Binder substitutions against U1-hexatoxin-Iw1e

A lone tryptophan sits in a strand of our target, U1-hexatoxin-Iw1e from Illawarra wisharti, near loops bearing phenylalanines and aspartates. A 94-residue minibinder meets this surface mainly through its first two helices. All structures and outcomes here are computed predictions, and real binding may differ.

Target sequence: EQCGDKVCGEGTCCSEFPVVHCRELGIVDDLCMSPGETTDSGRYLFFCPCETGLRCDKNDWTCKQDSS

Starting binder sequence: HNFLANVGLPFSPRTRRYLRRFLYKVRRLIARVQKDIASGASTATIELGLRRLRIARSMLTDIFRTNARRAGLSDEEGDRKLEAVMDEVTRAAQ

This is the structural model for those sequences.
Amino acid sequence: EQCGDKVCGEGTCCSEFPVVHCRELGIVDDLCMSPGETTDSGRYLFFCPCETGLRCDKNDWTCKQDSS
Amino acid sequence: HNFLANVGLPFSPRTRRYLRRFLYKVRRLIARVQKDIASGASTATIELGLRRLRIARSMLTDIFRTNARRAGLSDEEGDRKLEAVMDEVTRAAQ
Repeated sequence: EQCGDKVCGEGTCCSEFPVVHCRELGIVDDLCMSPGETTDSGRYLFFCPCETGLRCDKNDWTCKQDSS
Repeated sequence: HNFLANVGLPFSPRTRRYLRRFLYKVRRLIARVQKDIASGASTATIELGLRRLRIARSMLTDIFRTNARRAGLSDEEGDRKLEAVMDEVTRAAQ
């Protein structure tokens, strides 16, 4: 994924605030955004989505173990 | 300065660290919006900043209410705690 003058690799996302940069995907208890909840530029505003196997809980915006 | 020092909600240590960082981002965002207004920035620039603030406040409302419920408190108590924090953040942004 193009991110400013870098390309973000696997396990990272392009985040834009306060500066455009690559960040690692969230682990349990990190604050997060849901996949695809980007700005118009396709970048994530405050936080990345969670790592594969985790979900971003919309009740408190933290990464949780996937499923039940 | 620890905007969360007097909040007393049951955040995990990791969530608390990230939330403090989030509040510093919100402070910078408020300051940026205030600067843009004072300097006569375009309507589009100011509206972008205000939209980002609305997103941040919505996320913080969810975070505070959920953690208030975990502590056996009402949504109103969560809202009141967030209001006090946002008052501090706004003052620090000026």

Substitutions are always in the binder. Each variant is compared with the parent sequence, meaning the best design so far, and replaces it only if it ranks higher.

Variant 1. We pair p.Thr15Arg in helix 1 with p.Ala84Glu in helix 3. Binder Thr15 hydrogen-bonds to the backbone of target Asp29, while Ala84 has no steady contact. In the model, the pair renders the binder about as sticky toward the target as before, and the parent sequence stays. Arg15 trades the backbone bond for salt bridges to target Asp29 and Asp60, but lies near the like charge of target Lys64. Glu84 stays out of the interface.

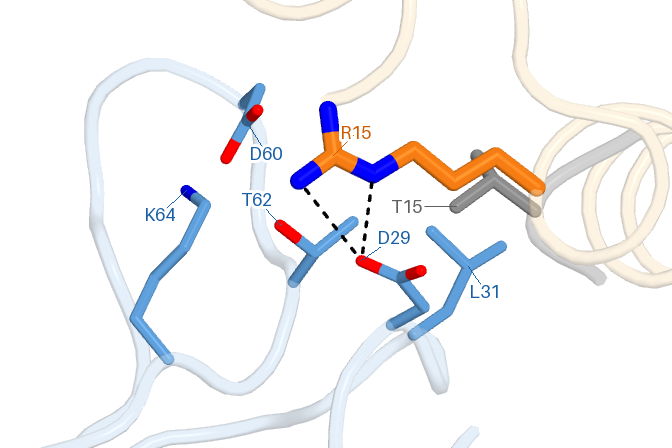
Close-up of p.Thr15Arg, with the old side chain gray, the new one orange, and target Asp29, Leu31, Asp60, Thr62 and Lys64 blue. The close-ups each come from a single predicted structure, whose polar contacts are dashed; some don't hold up in repeat predictions, and the text doesn't count them.

Variant 2. Now p.Thr15Arg comes alone, replacing the same threonine that bonds to the backbone of target Asp29. Adding it is expected to make binding weaker, and it is dropped. Both salt bridges form again, but apparently do not repay the lost hydrogen bond and the approach to target Lys64. Comparison with variant 1 suggests that p.Ala84Glu offsets this cost, though the contacts do not show how.

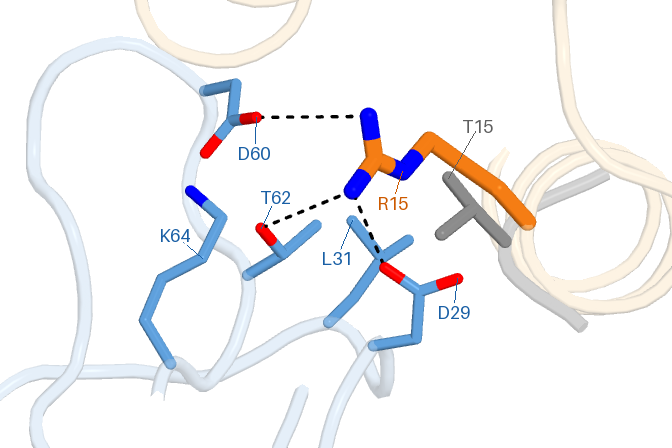
Close-up of p.Thr15Arg among target Asp29, Leu31, Asp60, Thr62 and Lys64.

Variant 3. Helix 1 receives p.Arg14His and p.Leu19Lys. Binder Arg14 lies against target Ile27 and Asp29 and forms a salt bridge with Asp30, while Leu19 only grazes target Leu31. With both in place, the target is predicted to be engaged less well than by the parent sequence, so neither is kept. His14 reaches only target Asp29, Lys19 pairs with target Asp60, and binder Ser12 and Thr15 lose their hydrogen bonds to Asp29. A looser hold on that loop may be responsible, but we cannot assign it to either substitution.

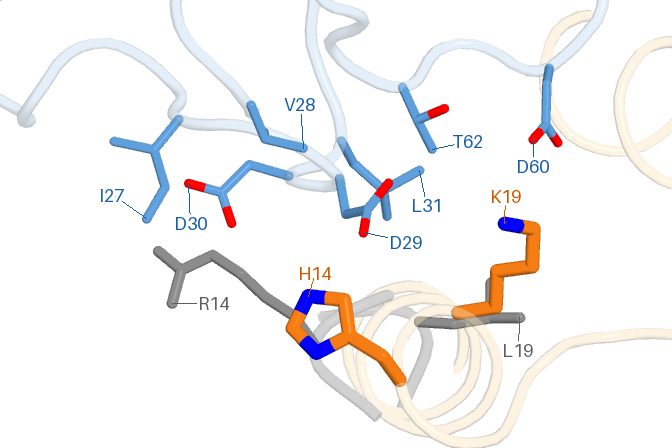
Close-up of p.Arg14His and p.Leu19Lys beside target Ile27 through Leu31, Asp60 and Thr62.

Variant 4. In helix 2, p.Met59Ile replaces a methionine nestled among target Met33, Phe46, Phe47 and Trp61. Predicted affinity stands below that of the parent sequence, and methionine stays. Of those four partners, Ile59 retains only Trp61. Isoleucine is also hydrophobic, but it is shorter and branches next to the backbone, so it probably cannot stretch across the patch.

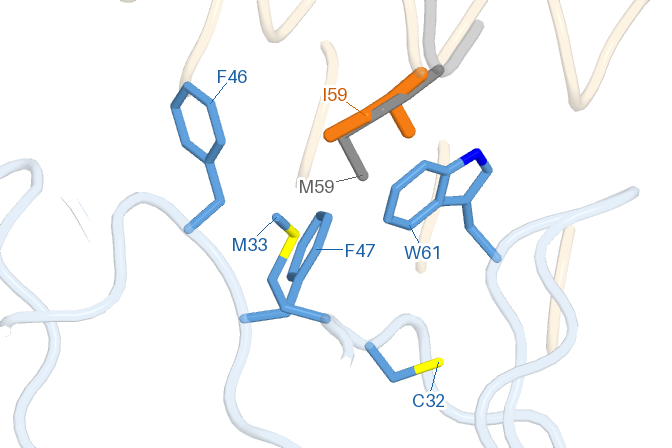
Close-up of p.Met59Ile with target Cys32, Met33, Phe46, Phe47 and Trp61.

Variant 5. Here p.Met59Val accompanies p.Arg70Glu, both in helix 2. Binder Met59 spans the hydrophobic patch just described, and Arg70 forms a salt bridge with target Asp60 near Lys64. Computationally, this binder compares very unfavorably with the parent sequence and is set aside. No reliable bound arrangement emerges, so the new contacts are unknown. Valine may lack reach and glutamate may repel target Asp60, but their effects are not separated.

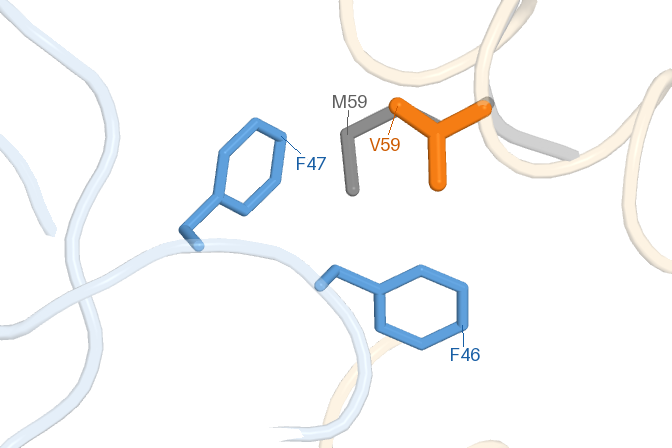
Close-up of p.Met59Val with target Phe46 and Phe47, the old binder superimposed on the new pose.

Variant 6. The substitution p.Ile63Leu alters a helix 2 residue resting on target Asp60 and Trp61. Relative to the parent sequence, the binder shows a large loss of predicted affinity, so Ile63 remains. The model cannot place this variant on the target with confidence. Since the two side chains are isomers, the position may depend on exact shape as well as hydrophobicity.

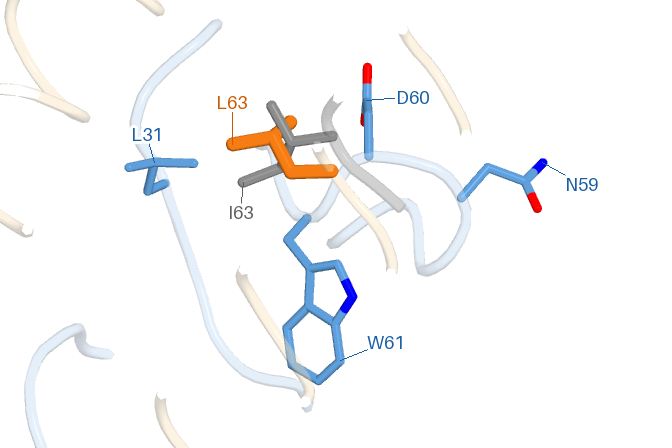
Close-up of p.Ile63Leu with target Leu31, Asn59, Asp60 and Trp61.

Variant 7. With p.Arg14Val we replace the helix 1 arginine that covers target Ile27 and Asp29 and pairs with Asp30. In the prediction, this renders the binder far less sticky toward the target, and it is discarded. The docking is too uncertain to yield contacts. One plausible reading is that a short, branched side chain cannot lie along this target loop.

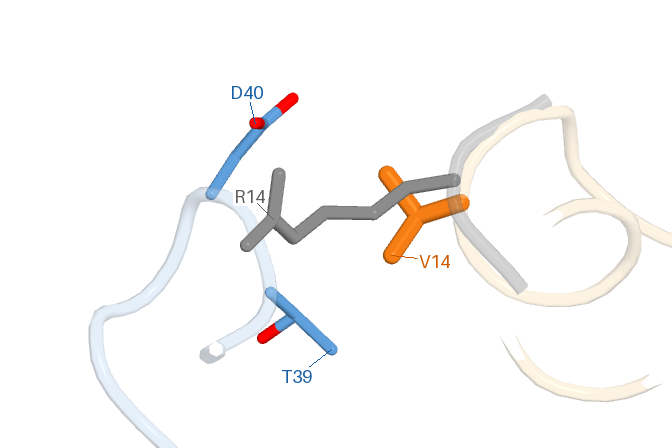
Close-up of p.Arg14Val with target Thr39 and Asp40, the old binder superimposed on the new pose.

Variant 8. Consider p.Lys25Met in helix 1. Binder Lys25 touches target Phe17, hydrogen-bonds to the backbone of target Phe46 and sits near target Arg23. Adding the substitution is expected to make binding tighter, and this variant becomes the parent sequence. Met25 settles against target Phe17, Phe46 and Phe47. Methionine keeps much of lysine's reach without its charge, so the likely benefits are fuller contact with the aromatic rings and relief from repulsion by Arg23.

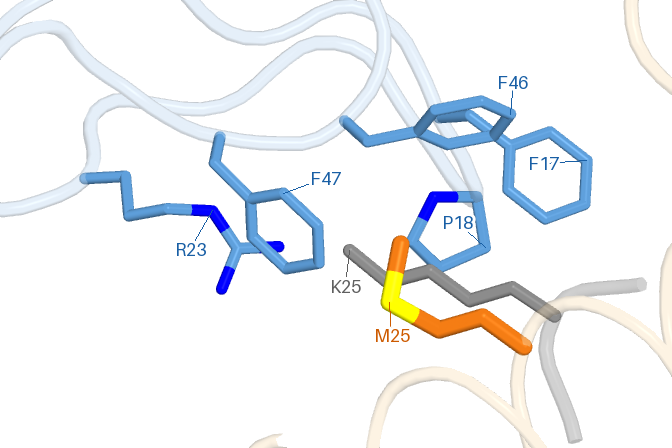
Close-up of p.Lys25Met with target Phe17, Pro18, Arg23, Phe46 and Phe47.

Variant 9. The substitution p.Thr15Leu revisits the helix 1 threonine bonded to the backbone of target Asp29. With it in place, modelled engagement of the target is far poorer than for the parent sequence, and Thr15 stays. No trustworthy pose is obtained. Leucine's side chain cannot form hydrogen bonds, and arginine also gives up this one, suggesting that a small hydroxyl-bearing residue suits the position.

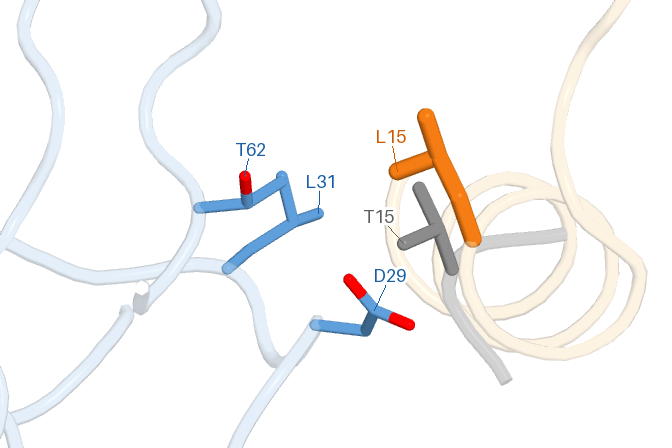
Close-up of p.Thr15Leu with target Asp29, Leu31 and Thr62.

Variant 10. We combine p.Arg21Glu in helix 1 with p.Ile55Phe in helix 2. Binder Arg21 has no lasting partner on the target, and Ile55 touches target Leu45. Predicted affinity stands above that of the parent sequence, and both substitutions are carried forward. Glu21 forms a salt bridge with target Arg23, while Phe55 lies against target Met33, Phe46 and Trp61. Charge complementarity and broader hydrophobic contact are both credible reasons, but neither is tested alone.

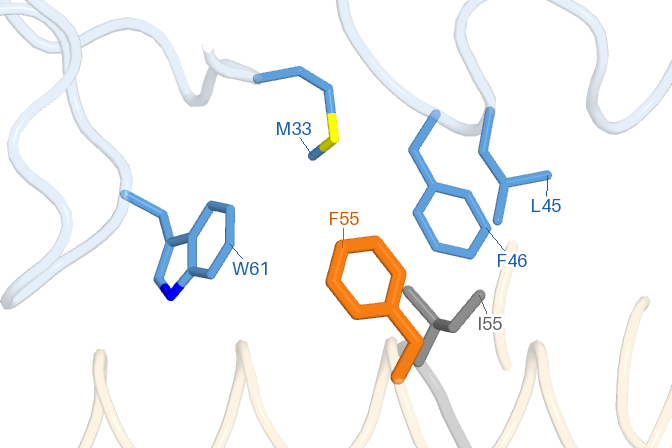
Close-up of p.Ile55Phe with target Met33, Leu45, Phe46 and Trp61.

Variant 11. In helix 1, p.Tyr18Ser replaces a tyrosine that, in the current parent sequence, hydrogen-bonds to target Asp30 and leans on Asp30, Leu31 and Phe47. Computationally, the variant binds more favorably and becomes the new parent sequence. Ser18 touches target Leu31 and hydrogen-bonds to its backbone, and binder Leu19 and Ile63 now close against that leucine too. Removing the bulky ring may let both helices seat more snugly.

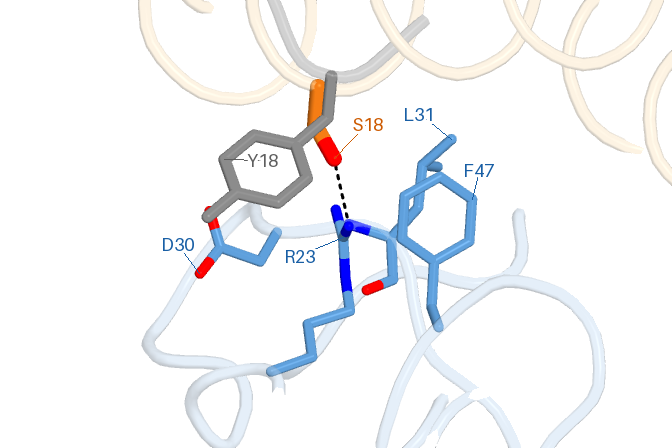
Close-up of p.Tyr18Ser with target Arg23, Asp30, Leu31 and Phe47.

Variant 12. The charge reversal p.Asp62Lys falls in helix 2, where the aspartate rests on target Trp61 and hydrogen-bonds to it. The binder shows essentially no change in predicted affinity, so the parent sequence is retained. Lys62 only brushes target Lys58, Asn59 and Trp61, and binder Phe55 loses contact with target Phe46. The aspartate's hydrogen bond thus seems to contribute little net benefit.

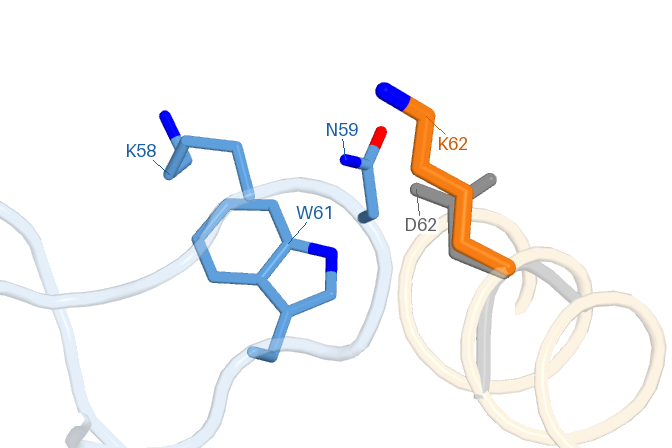
Close-up of p.Asp62Lys with target Lys58, Asn59 and Trp61.

Variant 13. Next, p.Leu29Phe enlarges a helix 1 residue that contacts target Phe17 and Phe46. In the model, this renders the binder less sticky than the parent sequence, and leucine is kept. Binder Phe29 touches only target Phe17, and binder Phe55 and Met59 also part from target Phe46. The ring probably fits this space poorly, even though its neighbors on the target are aromatic.

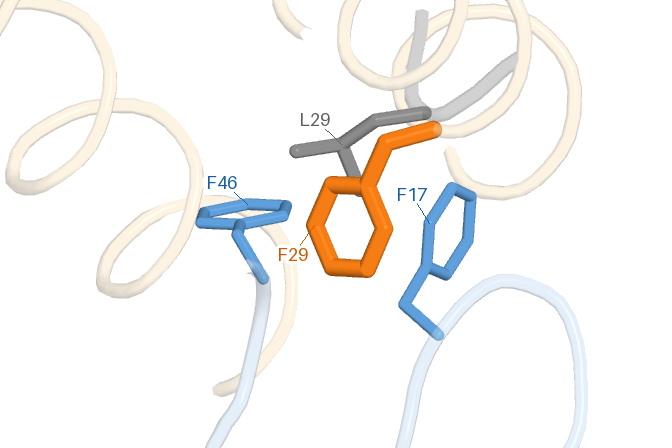
Close-up of p.Leu29Phe with target Phe17 and Phe46.

Variant 14. With p.Arg14Met we return to the helix 1 arginine, which now lies along target Ile27, Asp29 and Asp30 and forms a salt bridge with the last. The substitution is expected to make little difference to binding, and the parent sequence stands. Met14 gives up the salt bridge but still covers target Ile27 and Asp29. Set beside valine and histidine, though those come from an earlier parent sequence, this suggests that reach matters more here than charge.

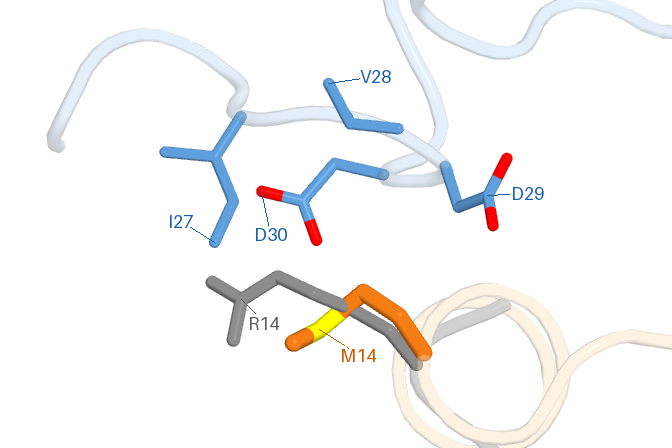
Close-up of p.Arg14Met with target Ile27, Val28, Asp29 and Asp30.

Variant 15. Here p.Ser12Arg, in the loop before helix 1, joins p.Arg14Trp. Binder Ser12 hydrogen-bonds to target Asp29, and Arg14 covers target Ile27, Asp29 and Asp30. With both in place, the target is predicted to be engaged about as well as by the parent sequence, and neither is adopted. Arg12 forms a salt bridge with target Asp29, while Trp14 covers the same three residues as the arginine and hydrogen-bonds to Asp30. This fits a preference for a large side chain at binder position 14, although one substitution could mask the other.

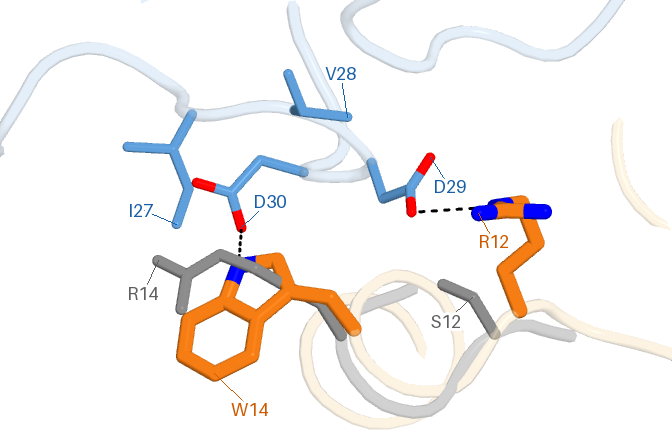
Close-up of p.Arg14Trp and p.Ser12Arg with target Ile27, Val28, Asp29 and Asp30.

Variant 16. The substitution p.Arg28Val shortens a helix 1 side chain lying against target Phe17 and Pro18. Predicted affinity stands roughly level with that of the parent sequence, which is kept. Binder Val28 still touches target Phe17 but no longer reaches Pro18, so that contact appears dispensable.

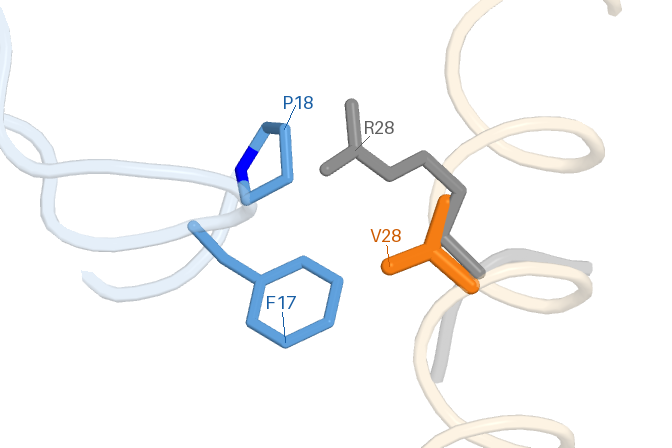
Close-up of p.Arg28Val with target Phe17 and Pro18.

The best design overall is variant 11, carrying p.Tyr18Ser, p.Arg21Glu, p.Lys25Met and p.Ile55Phe. It ranks far above the starting binder, and its interface is predicted with confidence.

Final binder sequence: HNFLANVGLPFSPRTRRSLREFLYMVRRLIARVQKDIASGASTATIELGLRRLRFARSMLTDIFRTNARRAGLSDEEGDRKLEAVMDEVTRAAQ

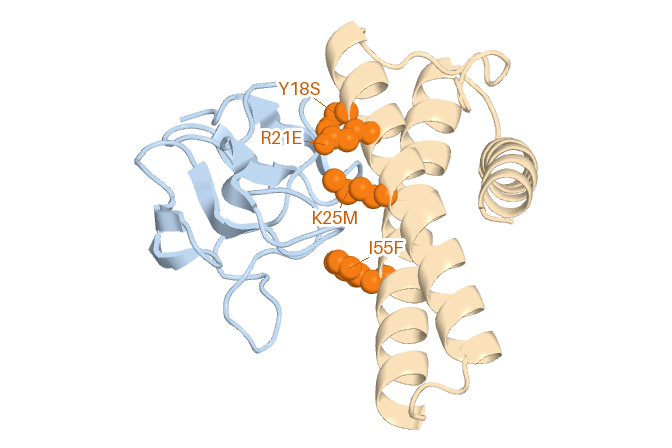
The whole final complex, with the target pale blue, the binder pale orange and the side chains that differ from the start as orange spheres.

What does this target want? The predictions favor a closely fitted hydrophobic face over target Phe17, Leu31, Met33, Phe46, Phe47 and Trp61. The binder supplies it through long, flexible methionines at 25 and 59, aromatic Phe22, and the particular shapes of Leu29 and Ile63. Binder Phe55 on this face and Glu21 opposite target Arg23 are favored as a pair. Along the target loop from Ile27 to Leu31, the predictions favor small hydroxyl side chains at binder positions 15 and 18, which bond to the target backbone, and a long or large side chain at 14, which need not be charged.

On the binder, the predictions argue against short branched residues at 14 and 59, bulky replacements at 15, lysine at 25, phenylalanine at 29 and leucine at 63. Binder positions 28 and 62 appear more forgiving, each on the evidence of a single substitution.